# A helical minibinder against an archaeal 8-oxo-dGTP diphosphatase

The binder covers a patch of 8-oxo-dGTP diphosphatase from a Candidatus Woesearchaeota archaeon where a glycine-rich loop runs into a helix beside several strands. Aromatic side chains lie there among charged ones. All structures and effects on binding described here come from computational prediction, not from experiment.

Target: MPHRNVSIVIFYTGDGKLLLQDRKGIAKFGEDYDFFGGGIEEGEGPRQAILRELKEELDYVPHDLKFFKRFEFKIDANDSRTEYVFMSKSPKMGSIKVLEGKAAKLFTVQEALKLKLFPHDEDIIREFARAKGFLLQ

Starting binder, 64 residues: MSRTEGMTPRERRRYEAENFFRHSVKDLAAHVAANPGAGIEDEKTRSLLLMLLDAVEQLAKALA

Here is the predicted structure of the unmutated complex.
Amino acid sequence: MPHRNVSIVIFYTGDGKLLLQDRKGIAKFGEDYDFFGGGIEEGEGPRQAILRELKEELDYVPHDLKFFKRFEFKIDANDSRTEYVFMSKSPKMGSIKVLEGKAAKLFTVQEALKLKLFPHDEDIIREFARAKGFLLQ
Amino acid sequence: MSRTEGMTPRERRRYEAENFFRHSVKDLAAHVAANPGAGIEDEKTRSLLLMLLDAVEQLAKALA
């Protein structure tokens, strides 16, 4: 059974918004939005992986990257993932170059939960919002 | 060829747990070495410690 190890980052603002990547045109599961991140490569740790992915996707190095939580997901009978989830304050939109996907956009948690998201992103968002005290409704 | 190709789920879990542990130790050690005055009040130190604690838990489960 194929299994992927991935690192992702939740970019957030002080007023409870999340920065998500527009995936329309490059989606793997029909998702419109997803977190930034990607697969962990051979010999690489989860933190090194997300830092590499952010350089590749945004040409950006966060100064406050913190570990949030590790999740195990089964997407379907043939696809499972370990997701190492990090968090960082969102960069200002003018300070990044989105090199993959259409653009990055900010959403409140409530708006994000209404989006067509990559599988299980809803679960991650809900847990993060509870941990940060962000409004879920 | 992926390191985990052909592994059983149990072998994969152990390999992942060992990798997560090894890198968590390395990341914390590097941060401490570069920041000798940093203690638990430093958010990066706390974050790396939380990562290491989760890695230790996963390694313990994989060895059980």

The binder's first helix runs past the target's His3, Asn5 and Glu42–Gly45 loop, setting Phe20 against the target's Pro46, Arg70 and Tyr84. Its second helix crosses the target's Lys66, Phe67, Phe86 and Arg70. Each mutant carries one replacement and is compared with the current lead, initially the starting binder.

## Arg70, Asn5 and Arg47 of the target

Q58E is predicted to be strongly deleterious. The binder's Gln58 hydrogen-bonds to the target's Arg70 and packs against it. Glutamate might seem a natural partner for arginine, yet the mutant cannot be placed with confidence. Perhaps a second carboxylate, one turn from the binder's Asp54, is poorly accommodated.

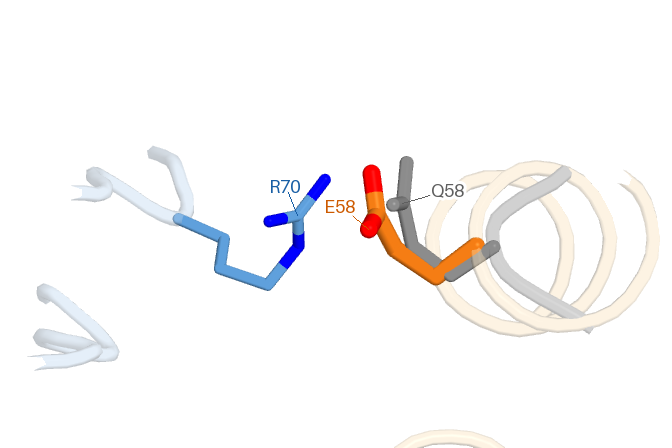
Q58E overlaid on the lead's pose near the target's Arg70, with the old side chain gray, the new one orange and target residues blue. In every panel, a dashed line is a polar contact in that particular model; some don't hold up in repeat predictions, and the text doesn't count them.

E16D gives a predicted gain and becomes the current lead. The binder's Glu16 both hydrogen-bonds to the target's Asn5 and packs against it, whereas aspartate keeps just the bond. The shorter side chain may hold that bond with less flexibility to lose, though the contacts alone do not explain the gain.

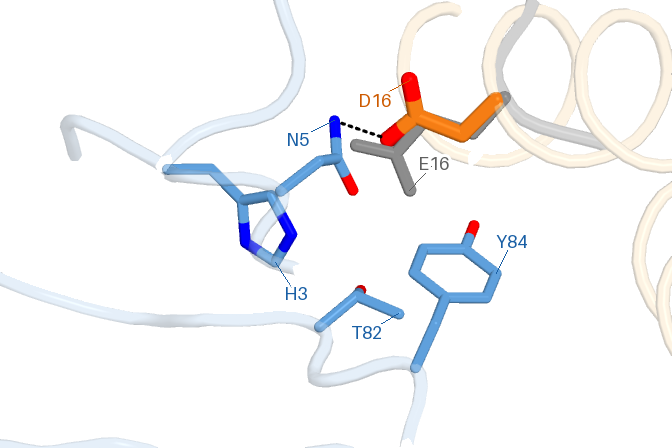
E16D with the target's His3, Asn5, Thr82 and Tyr84.

With L48I, the modelled interaction gets much weaker. The binder's Leu48 only grazes the target's Arg47, yet the isoleucine mutant has no reliable pose. Isoleucine branches close to the backbone and suits helices less well, so the cause may lie within the binder.

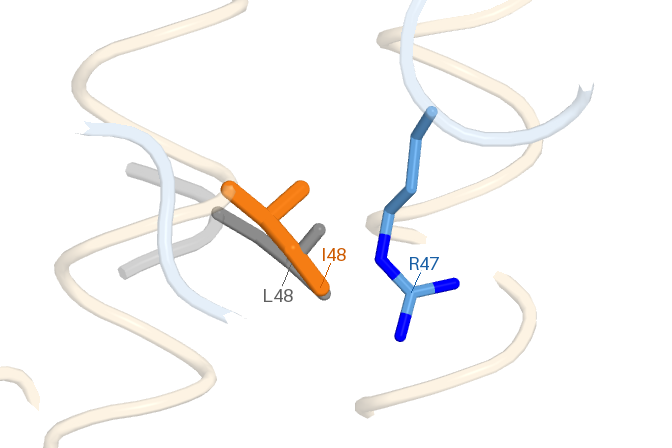
L48I beside the target's Arg47.

D16F is predicted to be neutral, and the lead keeps Asp16. The ring packs against the target's Asn5 in place of the hydrogen bond, while the binder's Gln58 gains a bond to the target's Tyr84. A polar contact at position 16 thus appears dispensable.

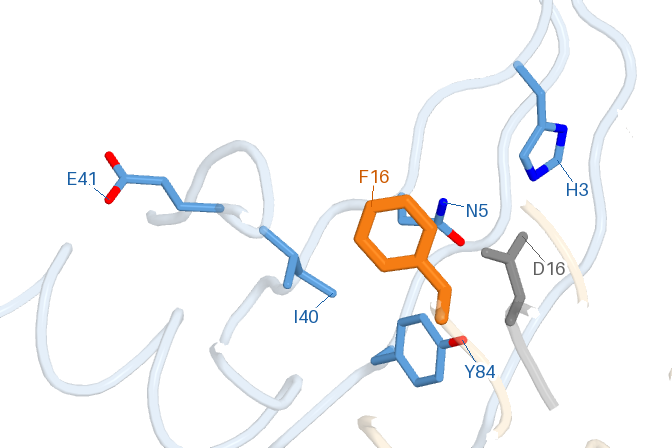
D16F among the target's His3, Asn5, Ile40, Glu41 and Tyr84.

## The second helix and the target's glycine-rich loop

D54I brings a large predicted loss. The binder's Asp54 lies against the target's Phe67 and Arg70 and forms a salt bridge with the arginine. Isoleucine cannot pair with that charge, which may be why no dependable pose emerges.

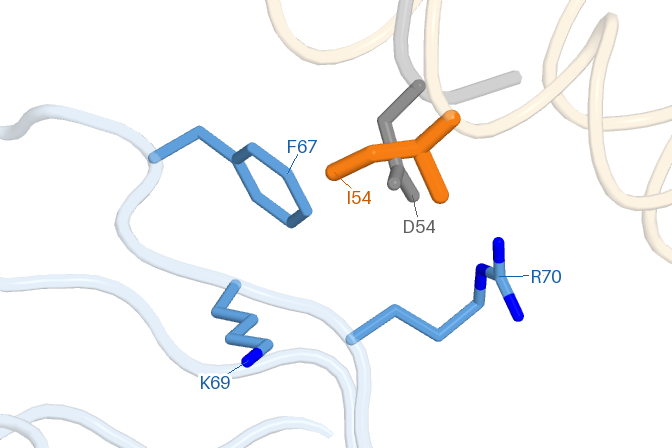
D54I overlaid on the lead's pose, with the target's Phe67, Lys69 and Arg70.

V56A is predicted to be strongly beneficial and joins E16D in the current lead. Neither valine nor alanine here touches the target consistently, and the only change noted elsewhere is that the binder's Met51 stops packing on the target's Arg47. The contacts do not explain the result. Alanine favors helices more than valine does, so it may stabilize the second helix.

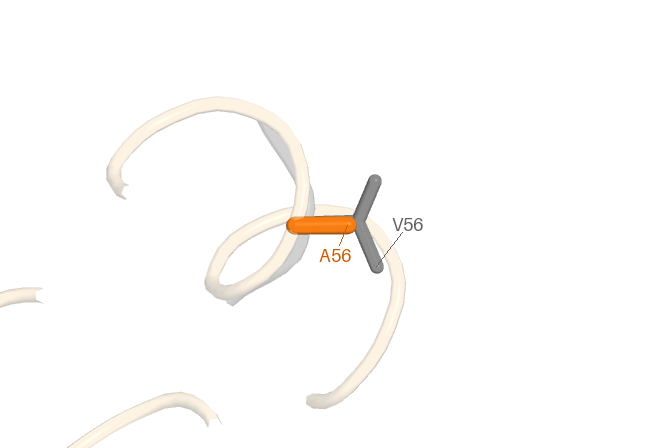
V56A, with no target residue near enough to be drawn.

The modelled interaction gets far weaker with H23E. The binder's His23 rests on the target's Glu44 and Gly45 and hydrogen-bonds to the backbone of Gly43. The mutant's placement is uncertain, but glutamate would remove the flat ring, lack a hydrogen-bond donor and bring negative charge to an already acidic loop.

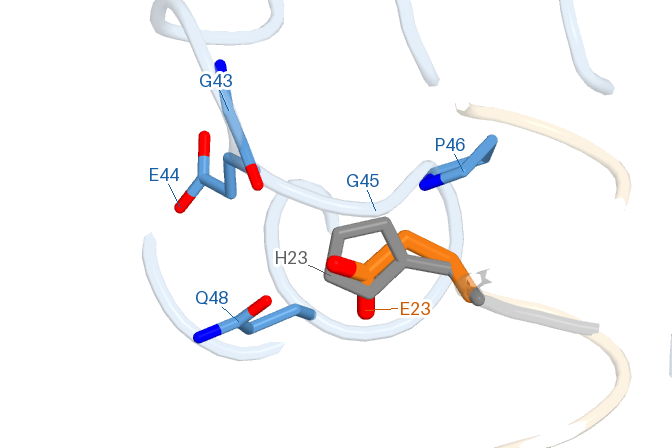
H23E overlaid on the lead's pose, with the target's Gly43, Glu44, Gly45, Pro46 and Gln48.

For D54L, the prediction is a large loss. Leucine packs on the target's Phe67 but gives up both the salt bridge and the packing with Arg70. The first helix also rearranges its contacts, with Asp16 and Asn19 losing their hydrogen bonds to the target. Leucine suits helices well, so the missing charge is a likelier common cause than isoleucine's branching.

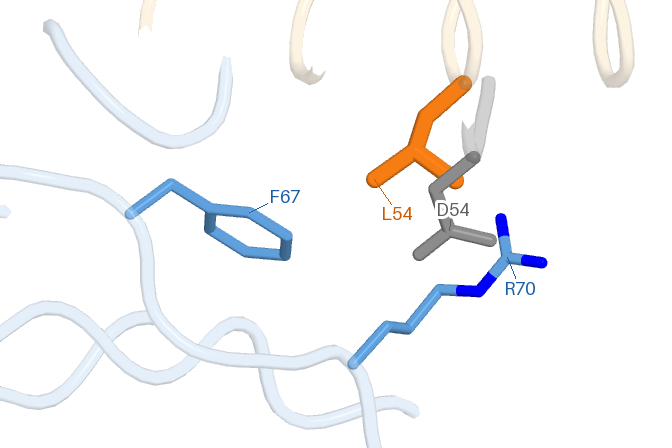
D54L beside the target's Phe67 and Arg70.

N19H is predicted to be deleterious. Like the binder's Asn19, histidine hydrogen-bonds to the backbone of the target's Glu44. However, the binder's Arg3 loses its backbone bond to the target's Glu42, and His23 shifts its bond from the target's Gly43 to Gly45. The binder's Arg12 gains contact with the target's His3, but the bulkier ring at position 19 seems to disturb the fit along the loop.

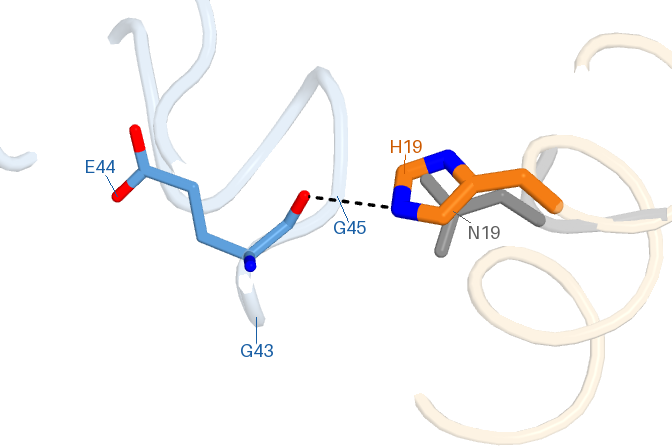
N19H against the target's Gly43, Glu44 and Gly45.

## The target's strands, from Asn5 to Lys66

D16H produces a large predicted loss. Histidine keeps the hydrogen bond to the target's Asn5 and adds packing, while the target's Arg70 loses its contact with the binder's Phe20 and its bond to Gln58. Since phenylalanine is tolerated here, bulk alone is no explanation. The loosening around Arg70 may matter more than the local contacts.

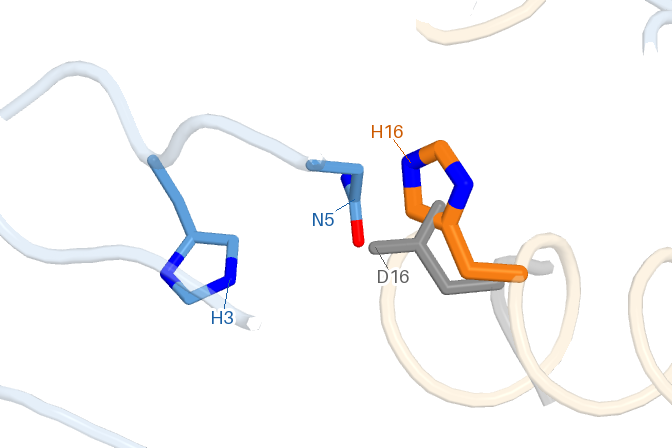
D16H near the target's His3 and Asn5.

With K44D, the modelled interaction gets stronger, and this replacement is carried into the current lead. The binder's Lys44 sits near the target's Arg47, positive against positive. Aspartate removes that pairing and forms a salt bridge with the target's Lys66, taking over from the binder's Glu43. The binder's Arg12 also packs on and hydrogen-bonds to the target's His3. Either relief of repulsion or the new bridge could underlie the gain.

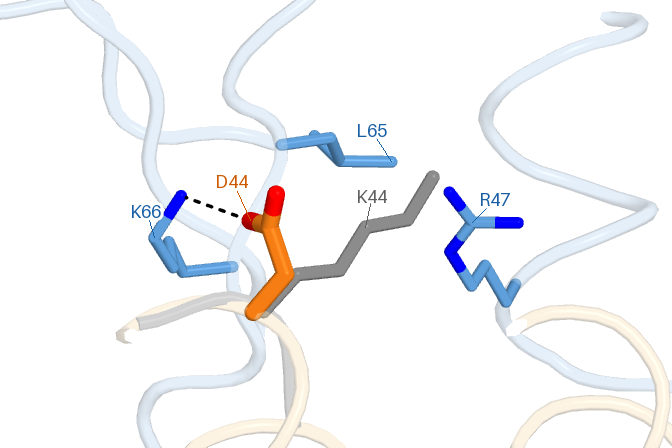
K44D with the target's Arg47, Leu65 and Lys66.

Q58N leads to a predicted loss. Asparagine still touches the target's Arg70 but no longer hydrogen-bonds to it, presumably because it is one carbon shorter. The binder's Phe20 also trades Arg70 for the target's Asn5 and Ile40, and Arg12 leaves the target's His3. Together with Q58E, this suggests a preference for both glutamine's reach and its neutral amide.

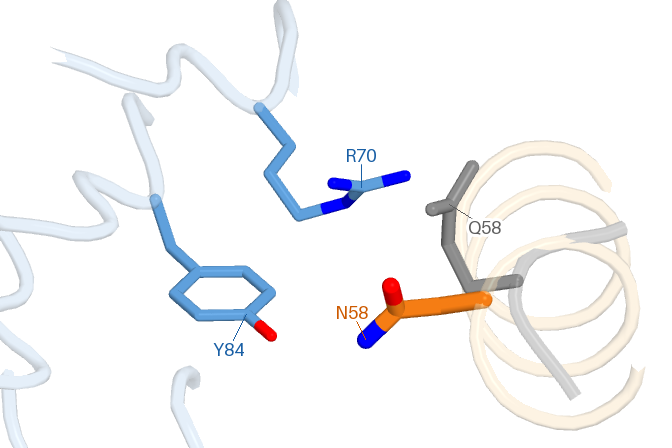
Q58N near the target's Arg70 and Tyr84.

D44G makes essentially no predicted difference, so Asp44 stays. Glycine has no lasting contact with the target, and the binder's Glu43 resumes the salt bridge with the target's Lys66. The benefit of K44D therefore probably comes mostly from removing the lysine, with either acid able to serve Lys66.

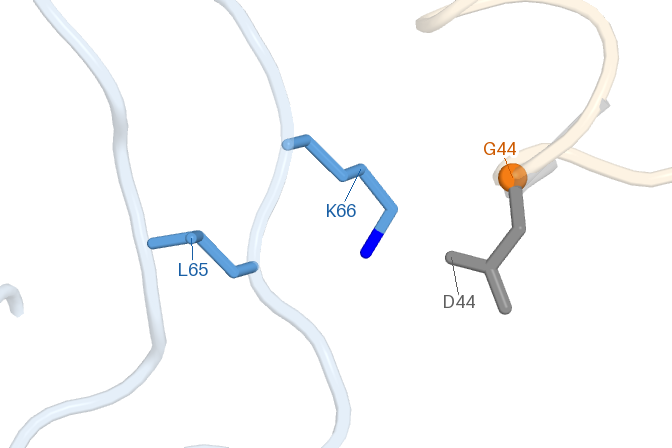
D44G beside the target's Leu65 and Lys66.

E43P is predicted to be neutral and is not kept. With Asp44 present, the binder's Glu43 only brushes the target's Lys66, and proline does the same. The position lies near the start of the second helix, where proline is often tolerated.

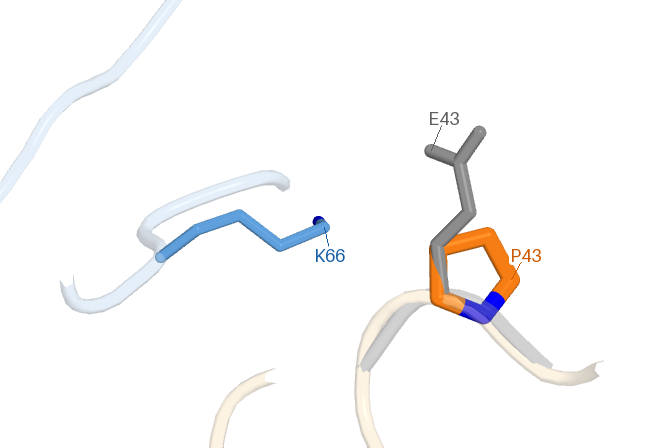
E43P next to the target's Lys66.

## The aromatic patch and the rim of the interface

M51Y leaves the modelled interaction about as strong as before, and the lead retains methionine. The binder's Met51 packs on the target's Phe67 and Phe86. Tyrosine keeps both, reaches the target's Pro46 and Arg47, and hydrogen-bonds to the Arg47 backbone. Meanwhile the binder's Phe20 trades the target's Arg70 for Asn5, Ile40 and Gly45, and Arg12 leaves the target's His3. These changes may offset one another.

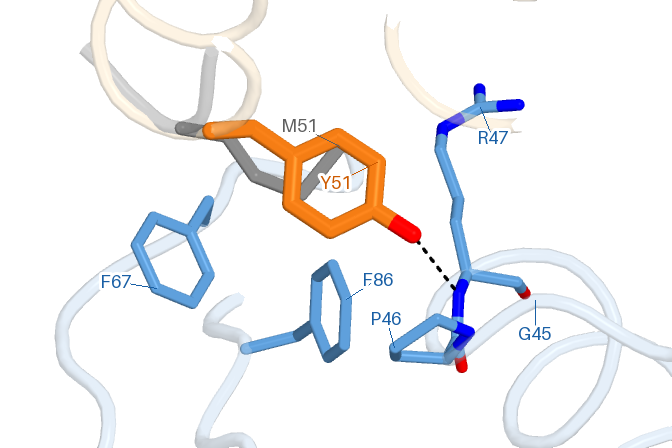
M51Y among the target's Gly45, Pro46, Arg47, Phe67 and Phe86.

R3K is neutral in the prediction and is not adopted. Arg3, in the binder's N-terminal loop, makes a backbone hydrogen bond with the target's Glu42, whereas lysine simply packs against that residue. Either basic side chain seems adequate beside this acid.

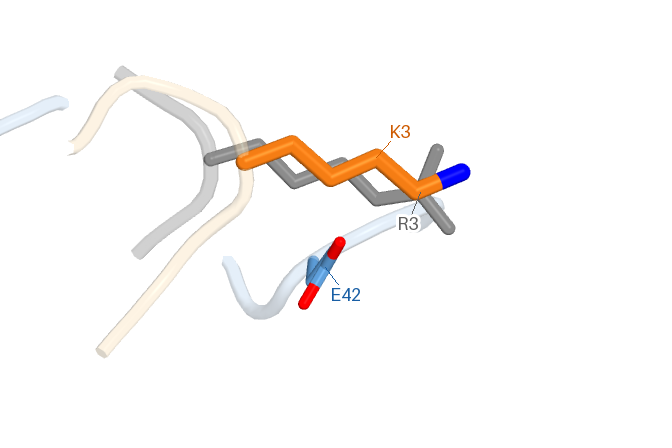
R3K beside the target's Glu42.

D54M is predicted to be strongly deleterious. Methionine touches the target's Phe67 and abandons Arg70, as leucine does. The binder's Phe20 and Arg12 shift too, but they do so in the neutral M51Y as well. Branched and flexible hydrophobic side chains all fare badly here, which points to the lost salt bridge.

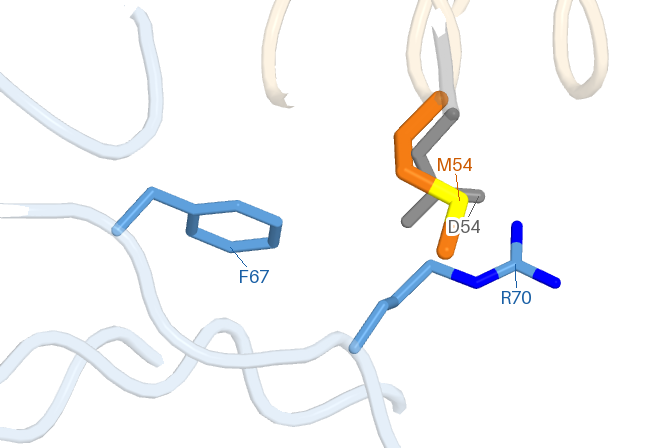
D54M with the target's Phe67 and Arg70.

M51V causes a large predicted loss. Valine keeps the contact with the target's Phe67 but no longer reaches Phe86, and the same shifts of the binder's Phe20 and Arg12 recur. Methionine and tyrosine both span the two rings, so reach probably matters, although valine's poorer fit in a helix may contribute.

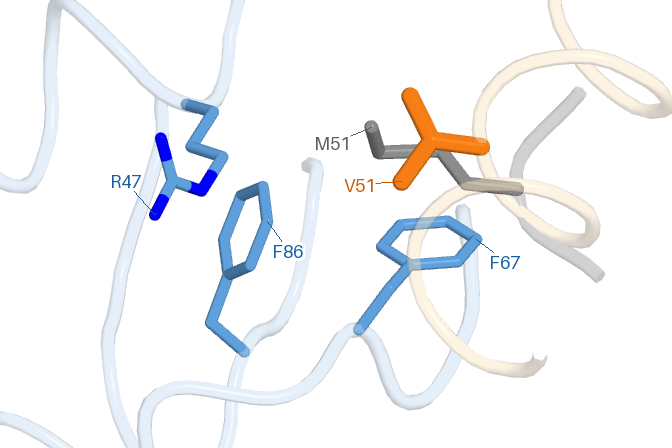
M51V with the target's Arg47, Phe67 and Phe86.

R12Q has no appreciable predicted effect, and the lead keeps arginine. The binder's Arg12 packs on and hydrogen-bonds to the target's His3, while glutamine makes no persistent contact. This edge of the interface appears to contribute little.

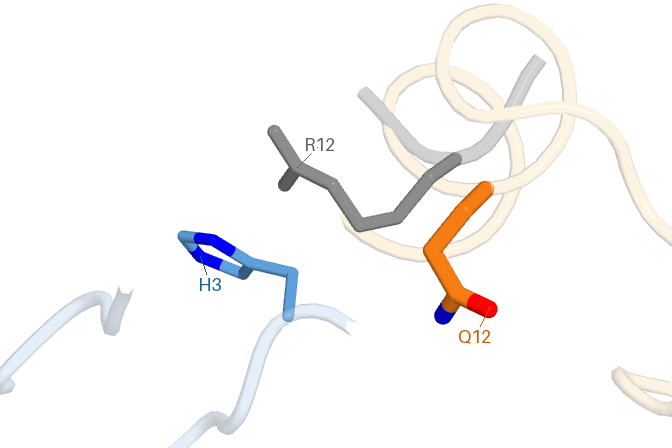
R12Q near the target's His3.

## The complex as a whole

The best design is E16D/K44D/V56A. Its interface is modelled with confidence, and its predicted binding is much stronger than that of the starting binder.

Final binder: MSRTEGMTPRERRRYDAENFFRHSVKDLAAHVAANPGAGIEDEDTRSLLLMLLDAAEQLAKALA

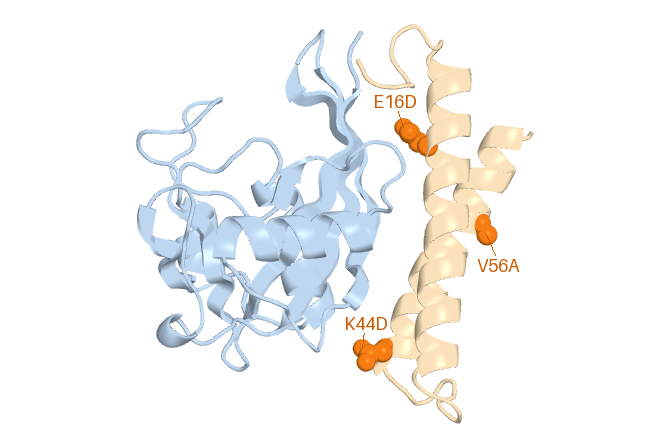
The final complex, with the target pale blue, the binder pale orange and the side chains that differ from the start shown as orange spheres.

## What the target wants from a binder

The predictions favor a binder that meets the target's Arg70 with aspartate at position 54 and glutamine at 58. Binder position 51 needs a long or aromatic side chain spanning the target's Phe67 and Phe86. Along the target's Gly43–Gly45 loop, the binder's Asn19 and His23 are preferred, both bonding to the backbone. The binder's Phe20, on the target's Pro46, Arg70 and Tyr84, and Ser47, bonded to the target's Phe67 backbone, also line the interface but are untested by replacement.

Near the target's Arg47 and Lys66, the models favor aspartate or glycine over lysine at binder position 44, with an acid at 43 or 44 to meet Lys66. Position 16 does well with aspartate or phenylalanine, and positions 3, 12 and 43 tolerate the replacements tried. Alanine at 56 and leucine at 48 are favored despite little or no contact with the target, possibly because they support the helix.

The choices to avoid, on these predictions, are hydrophobic residues at 54, glutamate at 23 or 58, asparagine at 58, histidine at 16 or 19, and the β-branched side chains tried at 48, 51 and 56.